The starting design was a 76-residue minibinder whose three helices lay against a VOC family protein from Macrococcus.

Target sequence: MMLKWDHLIHYIKNLESFEFPDQFLSVVAGGRHDKLGTYNKLSYFDLSYIEFIDVFDQSLVEKSAGDSNERLSFAATLKHTGYSEGFKRLCFRTDDIETLKDHFISCGRQVIGPNRMSRTKPDGEVISWQLLYIDDNSDRELPFFIQWNESDEDRKEALAPLFQQLTVKEIVLVTKDPAKLIAEWQDLLGAIFENGVLYIPESPAFTVTHGDSDGILSVTIQSHIEGTMTVRNGIYKFVQ

Starting binder sequence: LRRIAADPGRYGRGGYDLRELFKARHTPAGKKKKAVMRRALSLDPDDPAEAAEREEALEEYQELQQEFLERYLPRL

In silico complex, binder last:
């Protein structure tokens, strides 16, 4: 069982009219989560991606955030951050979410999930997945976890036309307690720590910085274009 | 650890199989590492009386973590 970075969530107000500046990223329509009250657009690199997400019904988001089974979900993150735009959550992919759940429990952590999710694609086919959260009774710095029910082979076949020739090289994390974050990623996620950086297979480098808040500061993308820009409170660095 | 640092792109940007780490957590070395981290996290980093002790425990944890990975995970 291995963890791989799956996606980064970026909350954008008025997402329907949103285009990434100068089209440095390709952003395509996603879907709706009718129970949650959200909708998204996606930017694929391979099976990993950035999820741009917005709210179409805040009362549904707040209802979900108050549900005991969703209190660590993205809905809860939105509520406690005051619906501020920016990077919100990291998600890692697993091929064995039940073994991952058992691992977290053996580490002395409580969990929420796996929660079953699905959506209907525009062509009428259903895709489905499971979400898992680690409950830690603190501000949420821990990633959440996904297992797709469709095989990686089938997903690659379906999504390959959307893959960009870009590589996410780095995600910079900020935390009030670097020692705690590093220890948790080592013990829970199997990360290797070296020279201020956490490493997980088939994932960007995760650089740890000390600051006055907990969160995701920036993403670095290897591309033909070079530049740094702040897009809806998310810092995007493009390097050659 | 050293393989990843020397050539992270060649090795898929690091990491170890979590099942092997789970097995190794139940060894005496794994239990000692966990106990040192639990102690470190019980100390308040903002309390001057506890901060130095916390730093010492975190240094011990990192030494134990490196020894743990070298002992229980294979090298290329």
């Amino acid at each position: 069982m291995m963890l791989k970075w799956d996606h980064l969530i970026h909350y954008i107000k008025n997402l329907e009219s949103f285009e990434f500046p100068d089209q440095f990223l390709s952003v395509v329509a996603g879907g709706r989560h009718d129970k949650l009250g959200t909708y998204n657009k996606l930017s694929y690199f391979d099976l990993s991606y950035i999820e741009f997400i917005d709210v179409f019904d805040q009362s549904l988001v707040e209802k979900s955030a108050g549900d005991s089974n969703e209190r660590l979900s993205f809905a809860a993150t939105l509520k406690h951050t005051g619906y501020s735009e920016g990077f919100k959550r990291l998600c890692f992919r697993t091929d064995d979410i039940e073994t991952l759940k058992d691992h977290f429990i053996s580490c002395g952590r409580q969990v929420i999930g796996p929660n079953r999710m699905s959506r209907t694609k525009p062509d009428g086919e259903v895709i489905s997945w499971q979400l898992l959260y680690i409950d830690d009774n603190s501000d949420r710095e821990l990633p959440f976890f996904i297992q797709w029910n469709e095989s990686d082979e089938d997903r690659k076949e379906a999504l390959a036309p959307l893959f960009q020739q870009l590589t996410v090289k780095e995600i910079v994390l900020v935390t009030k307690d670097p020692a705690k974050l590093i220890a948790e990623w080592q013990d829970l996620l199997g990360a290797i720590f070296e020279n201020g950086v956490l490493y997980i297979p088939e994932s960007p480098a995760f650089t740890v910085t000390h600051g006055d808040s907990d969160g995701i500061l920036s993403v670095t993308i290897q591309s033909h274009i070079e530049g740094t820009m702040t897009v809806r409170n998310g810092i995007y660095k493009f390097v050659q | 650890l050293r393989r990843i640092a020397a050539d992270p792109g060649r090795y898929g940007r690091g990491g170890y199989d979590l099942r092997e780490l789970f097995k190794a957590r139940h060894t005496p070395a794994g239990k000692k590492k966990k106990a040192v981290m639990r102690r470190a996290l019980s100390l308040d980093p903002d309390d001057p009386a506890e901060a130095a002790e916390r730093e010492e425990a975190l240094e011990e944890y990192q030494e134990l973590q490196q020894e743990f990975l070298e002992r229980y995970l294979p090298r290329l």

All structures and binding changes here were computed, not measured.

On the binder's first helix, Leu18 rested against target Met1, Leu3 and Leu189, while Arg19 paired with target Asp96. The second and third helices followed a target helix running through Lys180, Ala183, Gln186 and Asp187. From the binder's opening loop, Ile4 reached target Tyr199 and Tyr16 reached target Ile192.

Per the model, the first candidate, V36I+M37L, probably enhanced recognition of the target. On the second helix, Met37 had touched target Ala183, whereas Leu37 lay against target Asp187. Position 36 made no lasting contact either way. The less flexible leucine may have fitted better, though the substitutions were not tested separately. Both were carried forward.

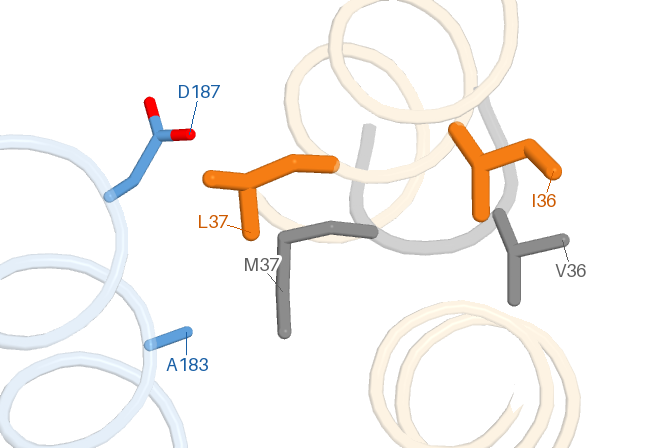
M37L and V36I near target Ala183 and Asp187, with old side chains gray, new ones orange and target residues blue. Each close-up shows one of several predicted models, with close polar atoms joined by dashes; the text follows the consensus of the predictions, so the two can differ.

With H26R+L41K, predicted binding deteriorated versus the best design so far. His26, on the first helix, had only grazed target Ser106, but Leu41, on the second, had nestled against target Lys180 and Glu184. The candidate could not be placed reliably, so repulsion between the new lysine and target Lys180 is only a possible cause.

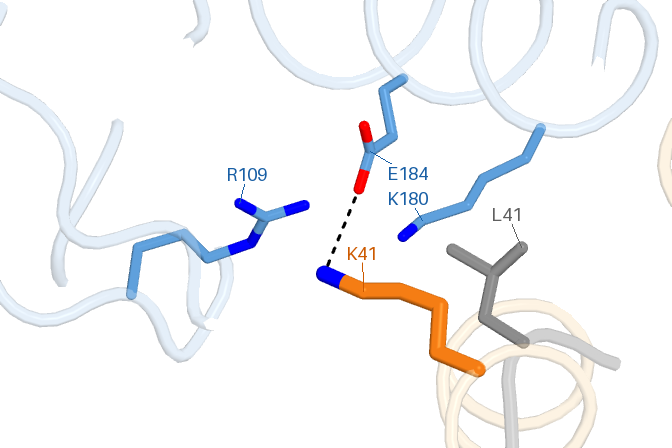
L41K near target Arg109, Lys180 and Glu184.

When Q62H was modeled, the complex was destabilized. Gln62, on the third helix, had hydrogen-bonded to target Gln186. No dependable arrangement emerged for histidine, whose rigid ring may be unable to match the reach of glutamine's amide.

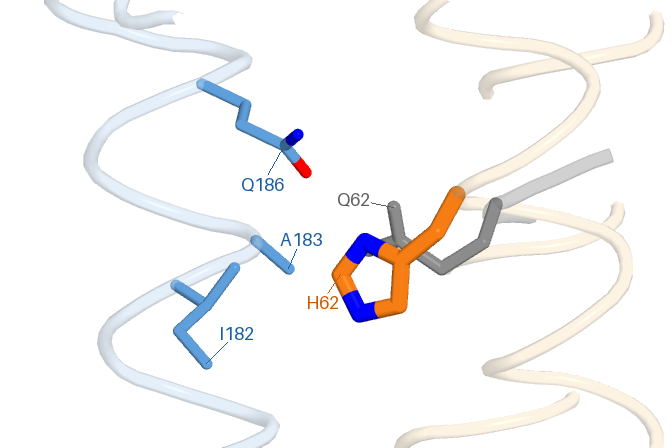
Q62H near target Ile182, Ala183 and Gln186.

The model suggested that F22H probably left recognition intact. On the first helix, Phe22 had contacted target Asp102, His103 and Ser106. Histidine stayed against His103 and hydrogen-bonded to Ser106, perhaps offsetting the lost packing. Phenylalanine was retained.

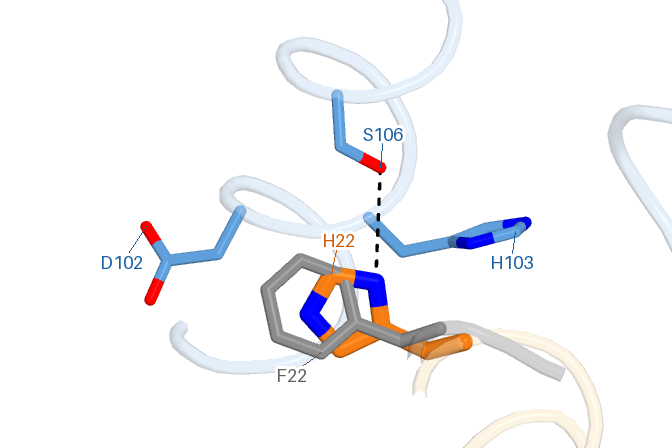
F22H near target Asp102, His103 and Ser106.

For L41E, computed binding fell below that of the best design so far, and no trustworthy placement was found. Target Lys180 and Glu184 carry opposite charges, so either charge at binder position 41 could meet repulsion. Leucine presumably avoided this by lying along their hydrocarbon stems.

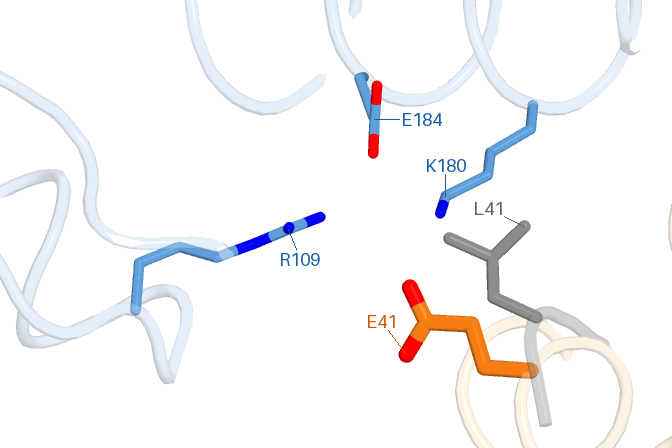
L41E near target Arg109, Lys180 and Glu184.

Modeling I4K+L41T gave a less stable complex. Loop position 4 had no persistent contact before or after. Thr41 still touched target Lys180 but no longer reached Glu184, consistent with a need for a longer nonpolar side chain, although I4K may have contributed.

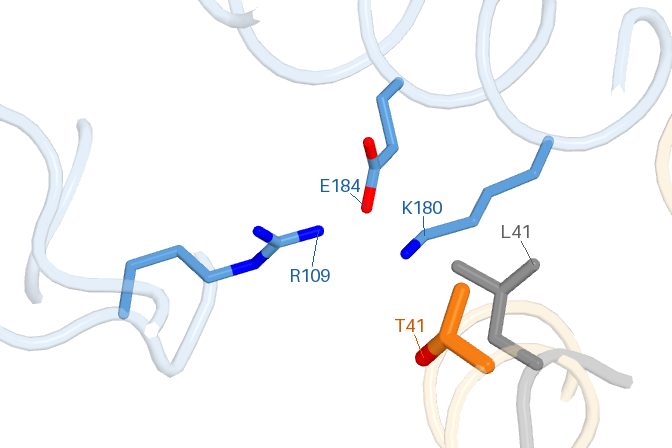
L41T near target Arg109, Lys180 and Glu184.

According to the model, K33H+L37M probably impaired recognition. Both second-helix positions had engaged target Asp187, Lys33 through a salt bridge and Leu37 through packing. The new geometry was uncertain, but a shorter, mostly neutral histidine would be a poor replacement in that bridge. Returning to methionine may have added to the cost.

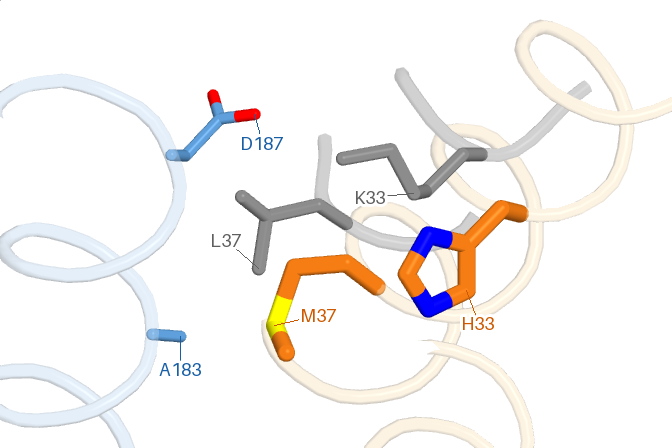
L37M and K33H near target Ala183 and Asp187.

With R3Y+L37D, predicted binding deteriorated sharply. Arg3, in the loop, had lacked a regular partner, whereas Leu37 had lain directly against target Asp187. No reliable complex emerged, but setting one carboxylate beside another is a plausible explanation.

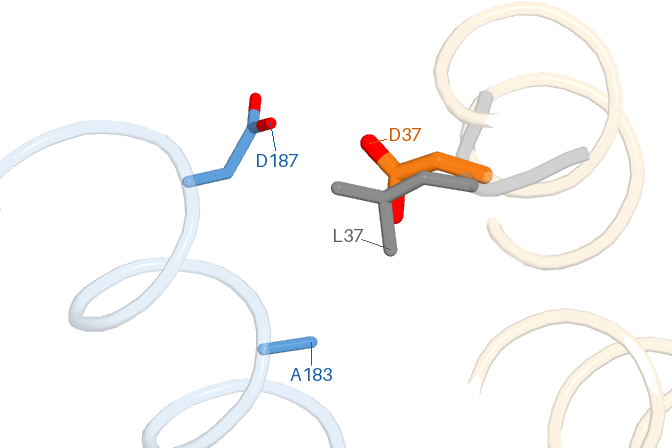
L37D laid onto the earlier design's pose, near target Ala183 and Asp187.

When L18I+R75T was modeled, the complex was stabilized. The binder shifted, and Ile18 kept leucine's backbone hydrogen bond to target Met1 and its contacts with Met1 and Leu3, while also reaching target Leu100, His103 and Leu189. On the third helix, Thr75 gave up arginine's contact with target Ile192. Isoleucine's branching may have suited its largely nonpolar surroundings, though the gain belongs to the pair. Both substitutions joined the best design so far.

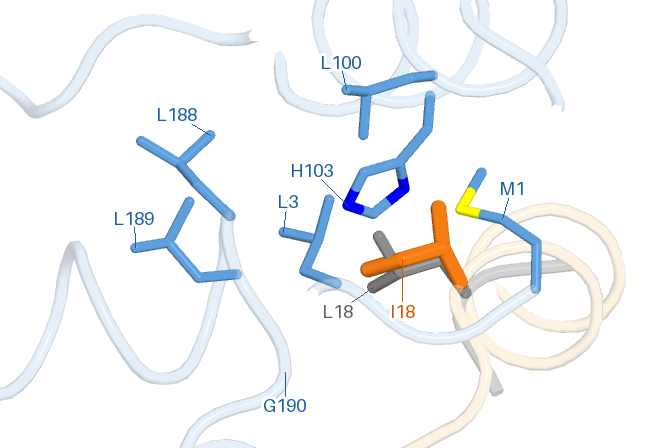
L18I among target Met1, Leu3, Leu100, His103 and Leu189.

Per the model, G14V+L37R probably impaired recognition severely. Arg37 formed a salt bridge with target Asp187 and touched Ala183, while Val14, like the glycine before it, only brushed the target. However, the binder moved, and its Tyr16 lost a backbone hydrogen bond to target Gly190. Valine may have restricted the loop, or arginine's bulk may have displaced the helix. A new salt bridge can evidently accompany a poorer overall prediction.

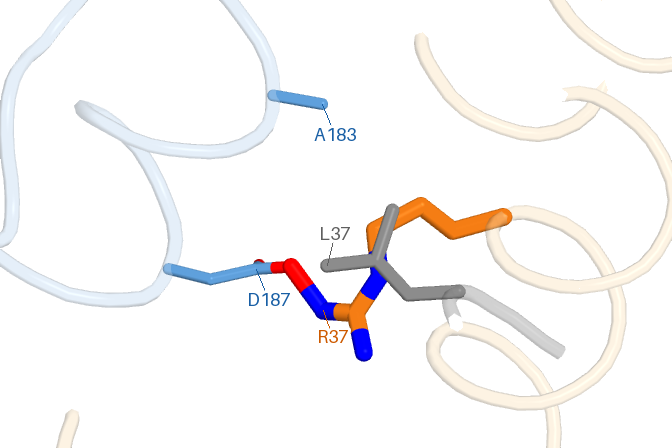
L37R near target Ala183 and Asp187.

For L58F+Y61Q, computed binding declined. On the third helix, Phe58 made fuller contact than leucine had, meeting target Ala179, Lys180 and Ala183. But Tyr61 had lain against target Ala183 and Asp187 and hydrogen-bonded to the latter, whereas Gln61 merely skimmed Ala183 and Gln186. Losing the tyrosine probably outweighed the extra packing.

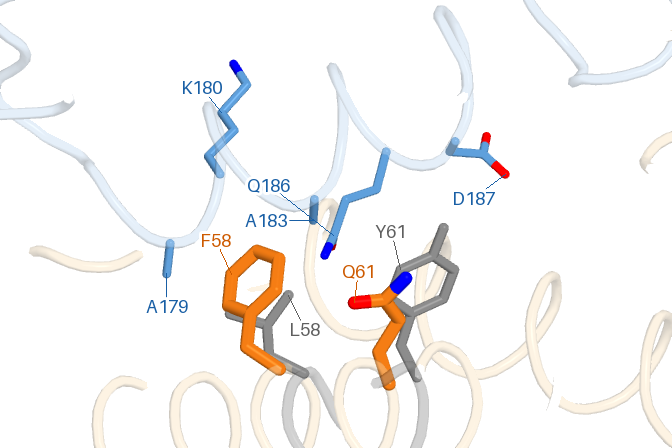
L58F and Y61Q near target Ala179, Lys180, Ala183, Gln186 and Asp187.

Modeling Y61N+Q62Y greatly destabilized the complex and left the binder's position unresolved. The pair removed the side chains that had hydrogen-bonded to target Asp187 and Gln186. Asparagine was perhaps too short and tyrosine too bulky to take over those roles.

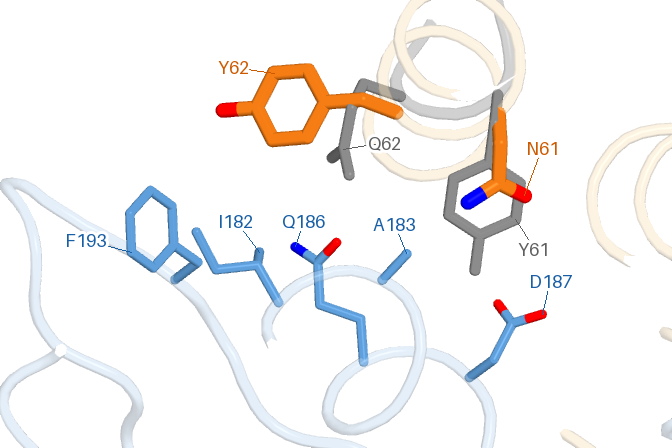
Y61N and Q62Y near target Ile182, Ala183, Gln186, Asp187 and Phe193.

The model indicated that K34S probably enhanced recognition greatly. From the second helix, Lys34 had hydrogen-bonded to the backbone of target Ser106 and touched Cys107. Ser34 instead hydrogen-bonded to target Asp187. The binder resettled, bringing its Tyr16 and Ile18 against target Pro201 as its Asp17 let go of target Met1. The small hydroxyl-bearing side chain may have allowed a seating that the long lysine prevented. This candidate became the best design so far.

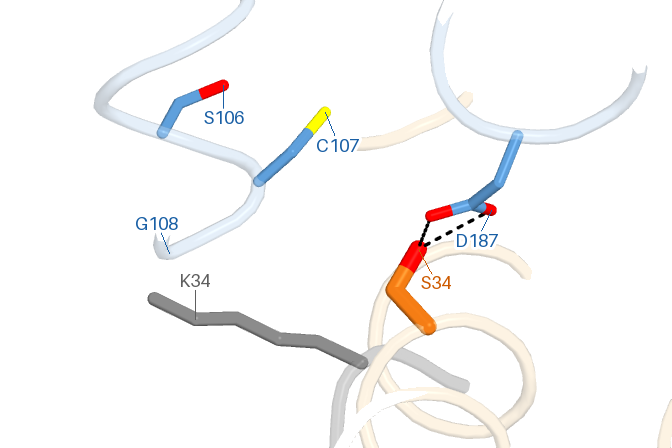
K34S near target Ser106, Cys107, Gly108 and Asp187.

With Y16S, predicted binding dropped steeply. Tyr16 had rested on target Ile192 and Pro201 and hydrogen-bonded to the backbones of Gly190 and Tyr199. Serine made only a backbone-to-backbone bond with Gly190. As the binder shifted, its Ile18, Leu21 and Phe22 also lost contacts, suggesting that the ring helped hold the first helix in place.

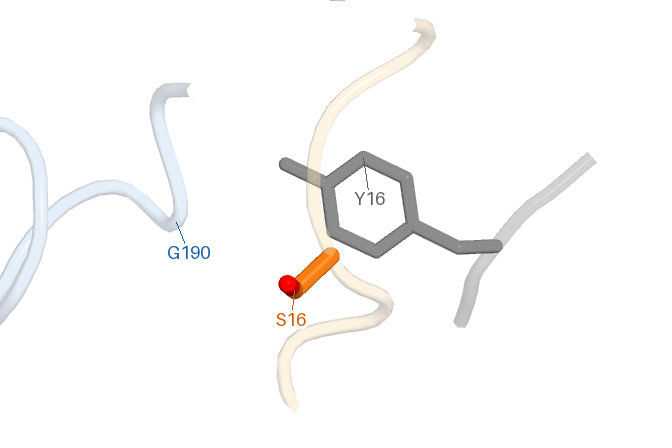
Y16S near target Gly190, with the old binder laid onto the new pose.

When Y61R was modeled, the complex was strongly destabilized. Arginine formed a salt bridge with target Asp187 and a hydrogen bond with Gln186, but lost tyrosine's packing against both and its bond to the Asp187 backbone. Binder Tyr16 and Ile18 also slipped off target Pro201. Complementary charge apparently could not replace the ring's fit.

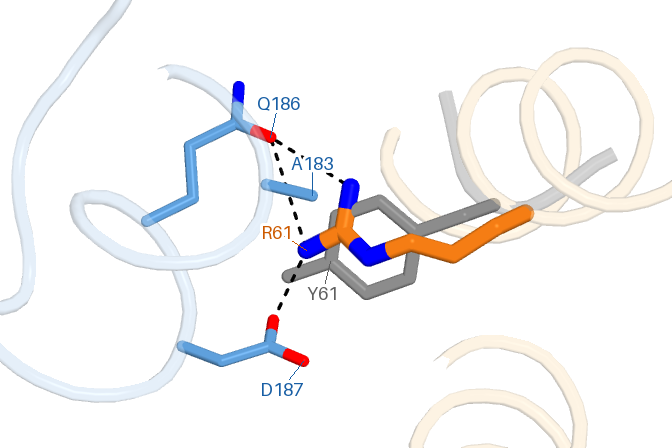
Y61R near target Ala183, Gln186 and Asp187.

Per the model, L58N+Q65S probably weakened recognition by a wide margin. Along the third helix, Leu58 had touched target Ala179 and Gln65 had touched target Gln186. The candidate had no convincing placement, but greater polarity at 58 and shorter reach at 65 could have removed support on both sides of binder Tyr61.

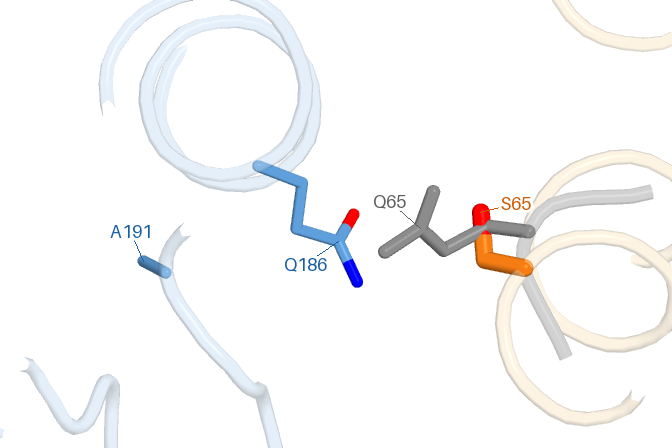
Q65S near target Gln186 and Ala191.

For Y16R+L73K, computed binding fell far below that of the best design so far. On the third helix, Leu73 had scarcely reached target Ile192, and lysine found no steady partner. Arg16 made only a backbone bond to target Gly190, and the same first-helix contacts disappeared as with serine. That resemblance points to the missing tyrosine, without excluding an effect of L73K.

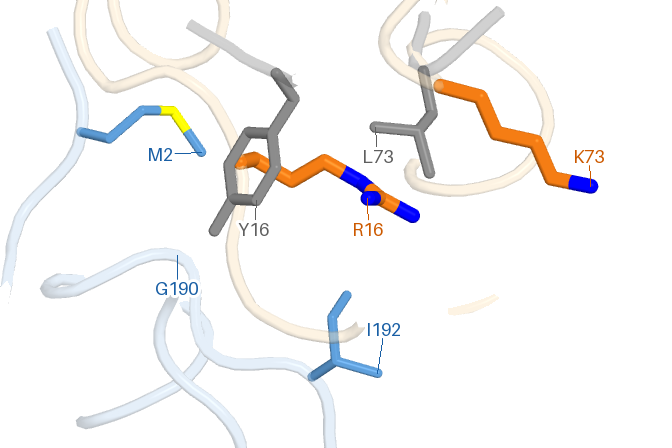
Y16R and L73K near target Met2, Gly190 and Ile192, with the old binder laid onto the new pose.

The best design overall carried L18I+K34S+V36I+M37L+R75T. It was predicted to bind far better than the start, with a confidently modeled interface.

Final binder sequence: LRRIAADPGRYGRGGYDIRELFKARHTPAGKKKSAILRRALSLDPDDPAEAAEREEALEEYQELQQEFLERYLPTL

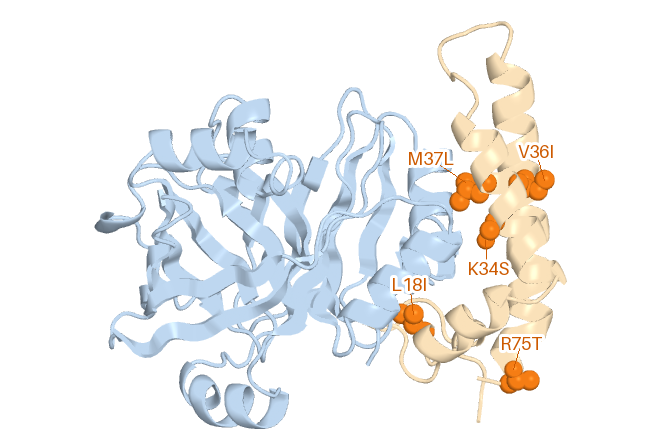
The final complex, with the target pale blue, the binder pale orange and side chains that differ from the start as orange spheres.

The predictions favor a binder that surrounds target Asp187 with salt bridges from Arg25 and Lys33, hydrogen bonds from a small Ser34 and an aromatic Tyr61, and packing from Leu37. Along the same target helix, they favor leucine at binder position 41, nonpolar contact at 58, and glutamines at 62 and 65 facing target Gln186.

Elsewhere, the preferred binder sets Tyr16 against target Ile192 and Pro201, Ile18 against target Met2, Ile200 and Pro201, and a ring at 22 against target His103, where histidine was tolerated in an earlier design. Binder Arg13, Arg19 and Arg54 add salt bridges to acidic target residues, though none was varied.

The predictions argue against replacing Tyr16 or Tyr61, putting histidine at 62, or making 41 polar or charged. Charge at 37 also appears unfavorable, although it was tested only alongside other substitutions. Against this target, the model favors keeping a well-fitted ring or nonpolar side chain over trading it for another salt bridge.